# Side-chain edits in a minibinder against a Mut/NUDIX family protein

The target is a Mut/NUDIX family protein.

Target sequence: MTVPIFGDKIDDQHYTARYGVYAVIPNSAKTEIILVQAPNGAWFLPGGEIETGESQLQALERELVEELGFSANIGYYYGQADEYFYSRHRDTYYYNPAYLYEVTSFQAISKPLEDFNHLAWFPIGDAIAVLKRGSHRWGVEEWQKKHH

Starting binder sequence: SDKEFLREMAAEIEAAAEGMRDRAAKKFVMEFYRENRDLLERAGIETVRELFEAIRDVWLELTGRTPERRDIFDWH

In silico complex, binder last:
Amino acid sequence: MTVPIFGDKIDDQHYTARYGVYAVIPNSAKTEIILVQAPNGAWFLPGGEIETGESQLQALERELVEELGFSANIGYYYGQADEYFYSRHRDTYYYNPAYLYEVTSFQAISKPLEDFNHLAWFPIGDAIAVLKRGSHRWGVEEWQKKHH
Amino acid sequence: SDKEFLREMAAEIEAAAEGMRDRAAKKFVMEFYRENRDLLERAGIETVRELFEAIRDVWLELTGRTPERRDIFDWH
Repeated sequence: MTVPIFGDKIDDQHYTARYGVYAVIPNSAKTEIILVQAPNGAWFLPGGEIETGESQLQALERELVEELGFSANIGYYYGQADEYFYSRHRDTYYYNPAYLYEVTSFQAISKPLEDFNHLAWFPIGDAIAVLKRGSHRWGVEEWQKKHH
Repeated sequence: SDKEFLREMAAEIEAAAEGMRDRAAKKFVMEFYRENRDLLERAGIETVRELFEAIRDVWLELTGRTPERRDIFDWH
């Protein structure tokens, strides 16, 4: 099984590895998913970089509290999708494996700890259209295959 | 001026956060906001998001970048 690859890898370019974990979080009707908008205006799946010493699940649980204030039951693992991108802010080329999970249920236990994002629920097709990263879109598409 | 204050402040924040991983940089900016709220509010910054946006705007100005290069604060 091949890992899907997104973005344009530049030959002979040094890439800094950044390992991320992300979640597809549907509403109860399974008609919408929640996305996170960074201050630059781009939309992403909830999630983020795995920190030293964390498992994928530990990182995802932490990110969901930080970004959404959610306590979540993490379910199906869709797999890894790789992203190659350049960050203008960091002036850095990133190799970013993304590990994509389904959240099967959640409870809002607080306000988001990171209070600088906008959060919104998107119909599935609109979410696919606005997501910044191909690896995140791939996760949503895998969710669609599983549930339809 | 408020504009010059924001420019100097943003440059200081960027310099201090240089080399930090995403989560550490986010925490640094959030802490900077909490510690300097009164000064920031006088300069028209009333939320952490507005502080991030002000840093973004100064960064774009200093680097000569244009809006179509919207990969600043690409934290995910």

All structures and outcomes here are computed, with each effect drawn from comparing predicted interfaces rather than from measurement.

## Helices 3 and 1

The first variant changes R to Q at position 49, in binder helix 3. The arginine hydrogen bonds to the target backbone at Q37, A38 and F116 and to the Q37 side chain, while resting against P39, F116 and H118. This edit is predicted to strongly disfavor complex formation. No reliable bound arrangement emerges, perhaps because the shorter, neutral glutamine cannot span that network.

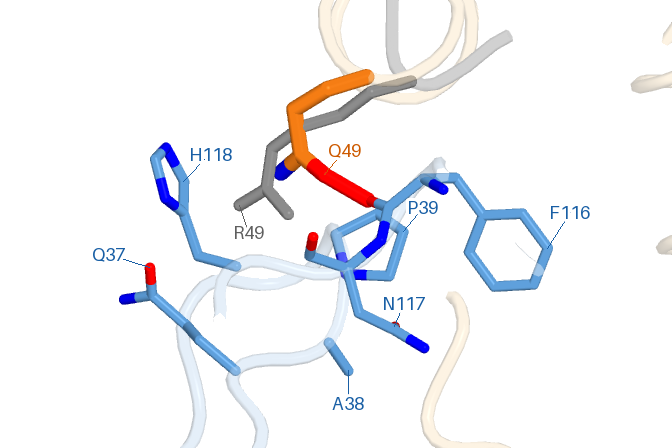
R to Q at position 49 near target Q37, F116 and H118, with the old side chain gray, the new one orange and target residues blue. In every panel, a dashed line is a polar contact in that particular model; the text counts only contacts that most of the models share.

Next come R to V at position 23, R to K at position 49 and I to L at position 72. Binder R23 forms a salt bridge with target E66, R49 holds the network just described, and I72 touches target N40 and H89. Applied to this binder, the trio is predicted to be highly detrimental to binding. The complex is too uncertain to interpret. Lysine keeps arginine's charge but lacks its flat, branched hydrogen-bonding group, though any of the edits could be responsible.

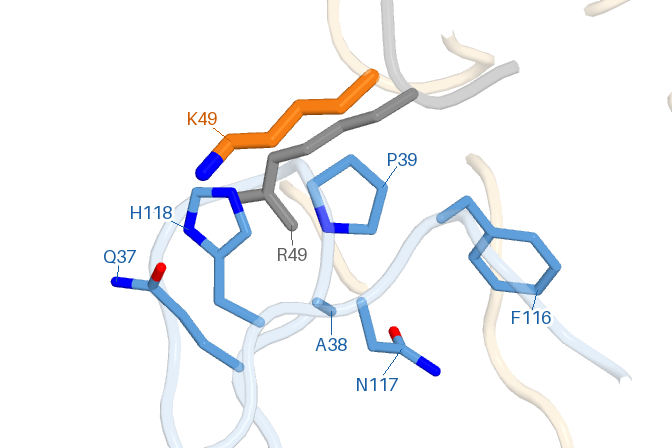
R to K at position 49, overlaid on the parent's pose near target Q37, F116 and H118.

In helix 1, E to I at position 14 replaces a glutamate that only grazes target H89. Given this edit, the binder is predicted to bind better. The I14 backbone hydrogen bonds to H89, so the nonpolar side chain may help indirectly, by settling the helix against the target. This variant becomes the parent sequence, on which further edits are made.

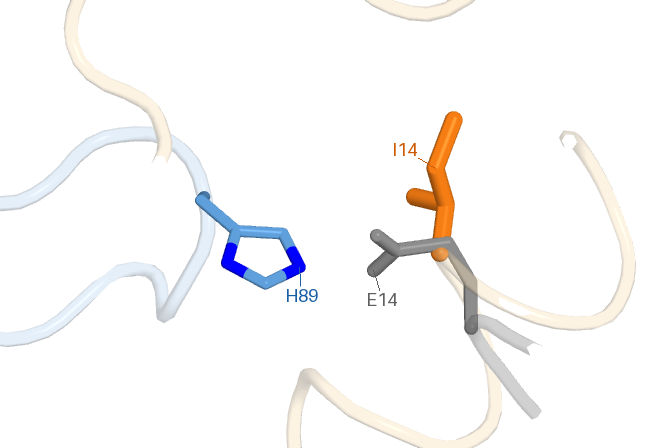
E to I at position 14 beside target H89.

## The C-terminal loop and helix 2

This variant combines R to N at position 56, D to K at position 74 and H to Y at position 76. Binder R56 contacts target P39 and N40, D74 pairs with target K132, and H76 meets target F44, E67 and R133. We'd expect binding to be much weaker than the parent sequence's. The binder cannot be placed with confidence. A lysine facing K132 could turn attraction into repulsion, but its effect is not isolated.

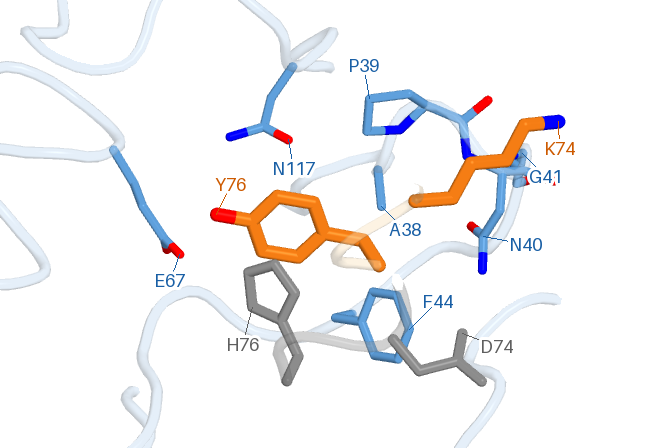
H to Y at position 76 and D to K at position 74, overlaid on the parent's pose near target N40, F44 and E67.

In helix 2, K to W at position 26 replaces a lysine that forms a salt bridge with target E114 and lies against F116. Carrying tryptophan, the binder is predicted to bind far worse than the parent sequence. It finds no dependable placement, plausibly because the bulky, neutral ring fits poorly and cannot pair with E114.

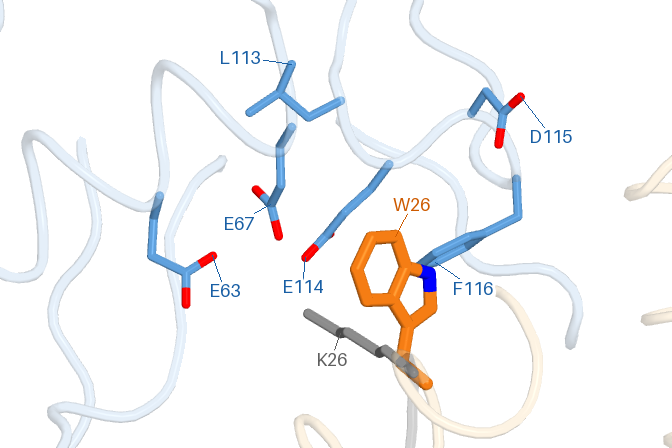
K to W at position 26, overlaid on the parent's pose near target E114 and F116.

Another variant makes K to R at position 26, R to M at position 70 and D to Y at position 71. Binder K26 pairs with target E114, the R70 backbone bonds to target N40, and D71 bonds to the backbone of target R88. With these edits, predicted binding is severely impaired relative to the parent sequence. No trustworthy contacts remain to explain why, but keeping the charge at position 26 does not protect this combination.

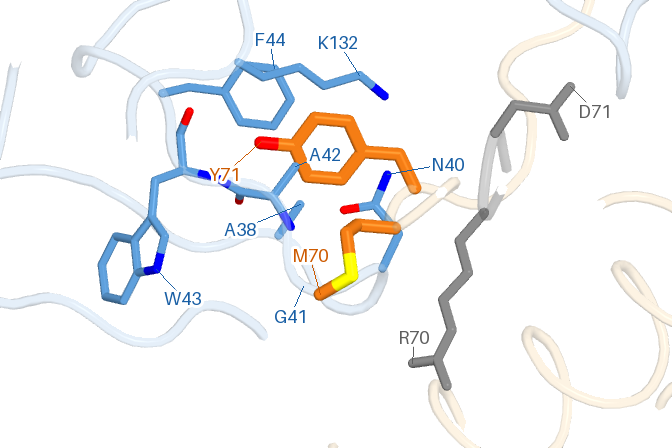
D to Y at position 71 and R to M at position 70, overlaid on the parent's pose near target N40, F44 and K132.

## Around target H89, R88 and P39

Back in helix 1, A to I at position 17 enlarges a residue that scarcely reaches target H89. The edit is expected to favor complex formation. Isoleucine rests against the histidine, probably filling space that alanine leaves open. It joins I14 in the parent sequence.

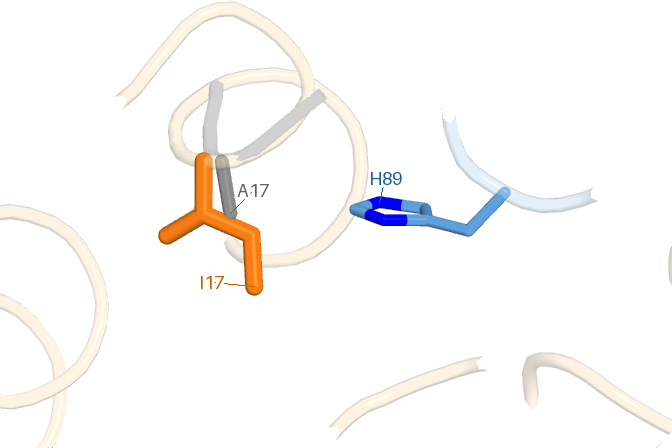
A to I at position 17 beside target H89.

In the binder's C-terminal loop, R to L at position 65 replaces an arginine with no consistent target contact. This edit is predicted to be detrimental to binding. Leucine meets target R88 and the loop gains other contacts, but binder I14 and I17 lose their hold on target H89. Those losses may outweigh the gains.

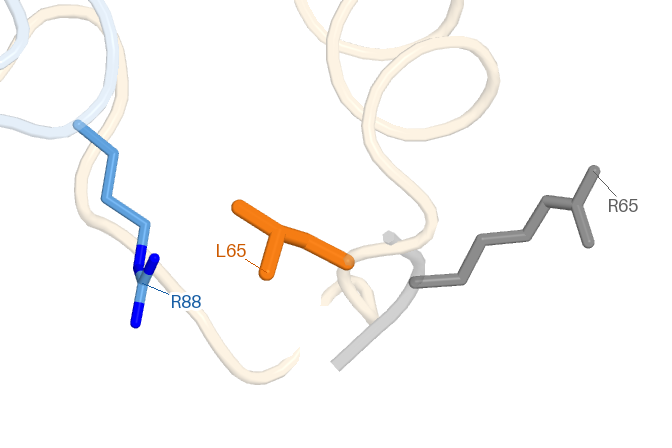
R to L at position 65 beside target R88.

Further along, F to H at position 73 alters a ring that leans on target P39. Given this edit, the binder is predicted to bind worse. The pose shifts: histidine touches target F85 and hydrogen bonds to R133, while binder I14 and I17 lose their H89 contacts. The polar ring seems to favor new partners at the expense of helix 1.

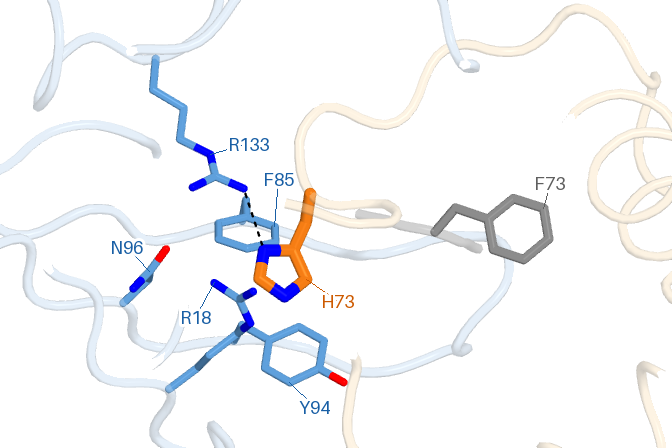
F to H at position 73 near target F85 and R133, with the old binder overlaid on the new pose.

Next door, I to Q at position 72 changes a residue whose side chain touches target H89 and whose backbone bonds to target N40. For this variant, we'd expect far weaker binding than the parent sequence's. The backbone bond survives, but binder positions 72, 14 and 17 all lose contacts with H89. This suggests that nonpolar packing around the histidine helps seat both loop and helix.

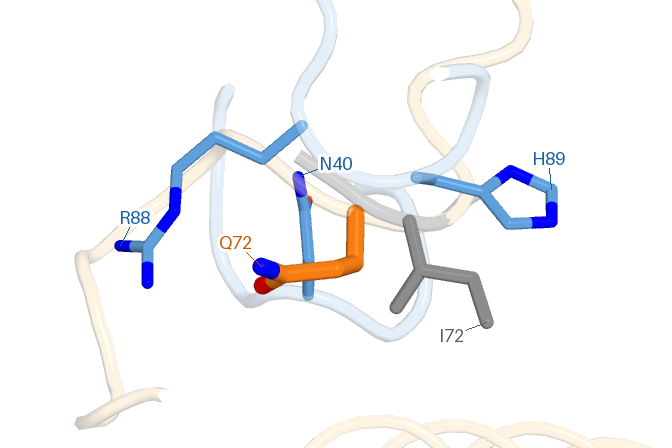
I to Q at position 72 near target N40, R88 and H89.

## Charged side chains facing target F116, R90 and R88

The edit R to E at position 49 reverses the charge of the residue bonded to target Q37, F116 and H118. Carrying glutamate, the binder is predicted to bind much worse than the parent sequence. Its position on the target is unresolved. Like glutamine, and perhaps lysine, glutamate presumably cannot match arginine's reach and hydrogen-bond donors.

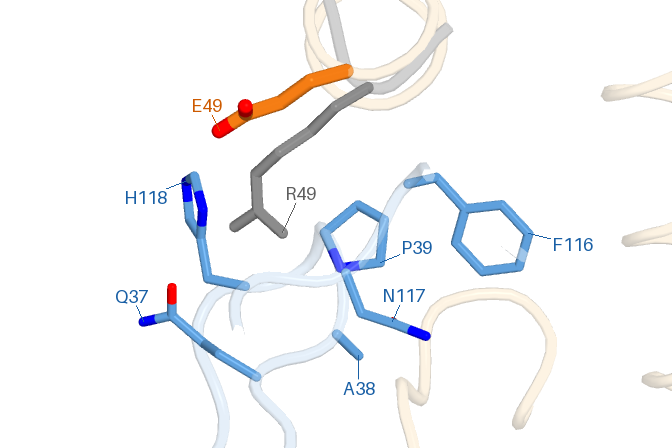
R to E at position 49, overlaid on the parent's pose near target Q37, F116 and H118.

In helix 1, E to K at position 18 reverses the charge of a residue that just brushes target H89 and R90. With this edit, predicted binding is improved relative to the parent sequence. Lysine lies against both residues. Since R90 is also positive, packing by the longer side chain is a likelier explanation than direct charge attraction. The edit is carried forward.

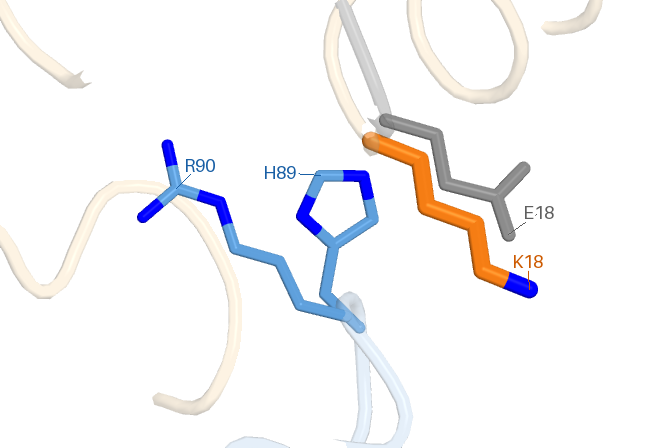
E to K at position 18 beside target H89 and R90.

In the binder's loop, R to F at position 69 removes a positive charge near target R88. This is expected to leave complex formation largely unaffected. Phenylalanine rests on R88 and contacts appear elsewhere, so the contacts do not explain the lack of gain. The parent sequence keeps R69.

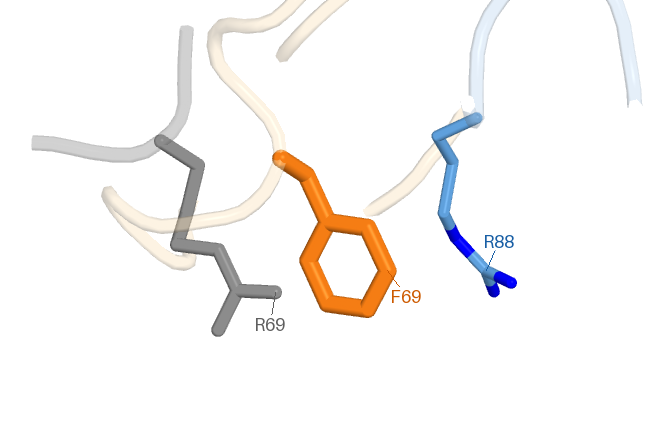
R to F at position 69 beside target R88.

The next variant joins R to L at position 65, R to E at position 69 and R to S at position 70. In the current parent sequence, R65 and R69 both sit near the like charge of target R88, while R70 touches target N40 and G41. Together, the edits are predicted to be beneficial for binding. L65 rests on R88, whereas E69 and S70 make only glancing contacts. Less positive charge near target R88 and K132 may be the advantage. No single edit can take credit, and L65 alone is unfavorable in an earlier background. All three enter the parent sequence.

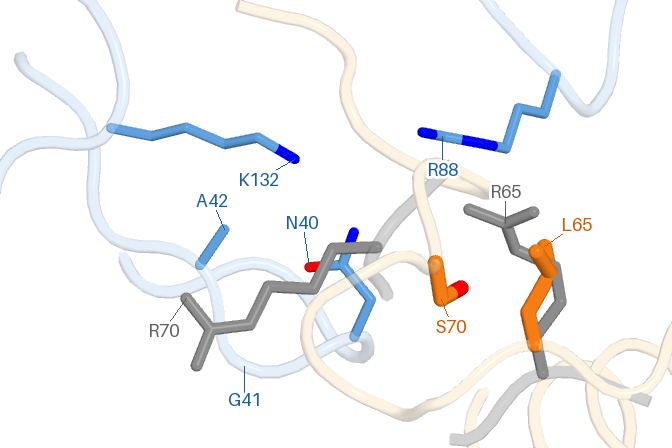
R to S at position 70 and R to L at position 65 near target N40, R88 and K132.

## The start of helix 2

Here the edits are I to L at position 17, R to Q at position 23 and F to V at position 73. Binder I17 touches target H89, R23 pairs with target E66 alongside E51 and R62, and F73 touches target P39. Given this set, the binder is expected to bind far worse. L17 hardly reaches H89, Q23 trades the salt bridge for a hydrogen bond, and V73 touches target P39 and N40. Looser packing and the lost charge pair could both contribute.

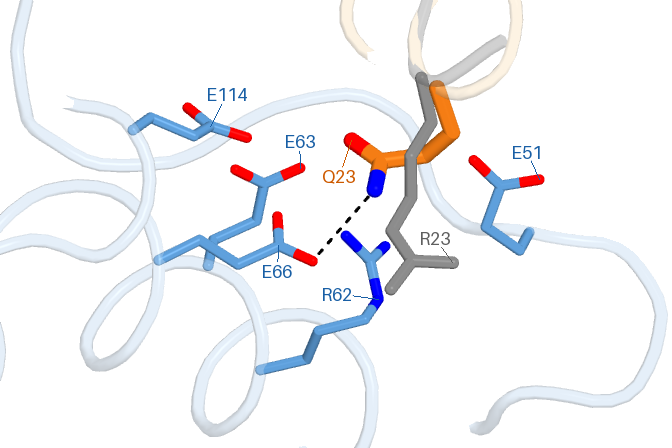
R to Q at position 23 near target E51, R62 and E66.

Another set comprises D to P at position 22, W to K at position 59 and D to E at position 71. Binder D22 forms salt bridges with target R18 and R90 and a backbone bond to E49. Binder W59 rests on target R88 and H89, and D71 bonds to their backbone. We'd expect binding to be much weaker than the parent sequence's. P22 loses its predecessor's bonds, K59 retains only H89, and E71 engages target S87, R90 and K132. Helix 1 also loses contacts, suggesting a broad disturbance around H89 that cannot be assigned to one edit.

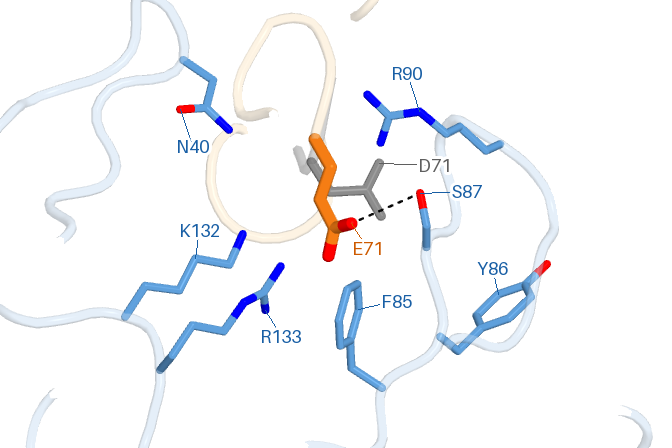
D to E at position 71 near target S87, R90 and K132.

On its own, D to Y at position 22 replaces the same aspartate, paired with target R18 and R90 but close to the like charge of E49. Carrying tyrosine, the binder is predicted to bind much like the parent sequence. The ring lies against both arginines, which may offset the lost salt bridges. The parent sequence keeps D22.

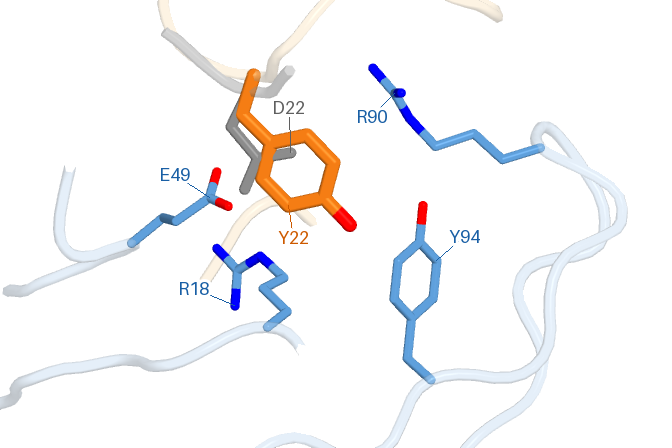
D to Y at position 22 near target R18, E49 and R90.

## The whole interface

The best design carries I14, I17, K18, L65, E69 and S70, and is predicted to bind far better than the starting binder.

Final binder sequence: SDKEFLREMAAEIIAAIKGMRDRAAKKFVMEFYRENRDLLERAGIETVRELFEAIRDVWLELTGLTPEESDIFDWH

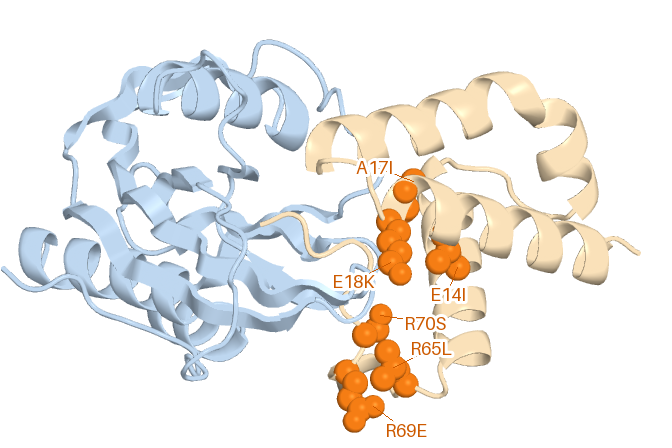
The final complex, with the target pale blue, the binder pale orange and side chains that differ from the start as orange spheres.

The predictions favor arginine at binder position 49, bonded to target Q37, F116 and H118, and lysine at position 26, paired with target E114. Around target H89, they favor isoleucine at binder positions 14, 17 and 72, with lysine at 18 reaching target R90. Against target P39, they prefer phenylalanine to histidine at position 73. They also favor L65, E69 and S70 as a set in place of the binder's loop arginines.

Binder position 22 tolerates aspartate or tyrosine. Keeping binder R23, R56, W59, D71, D74 and H76 looks prudent, though that evidence comes only from combined edits. Above all, the predictions argue against replacing R49, putting a bulky ring at position 26, or making position 72 polar.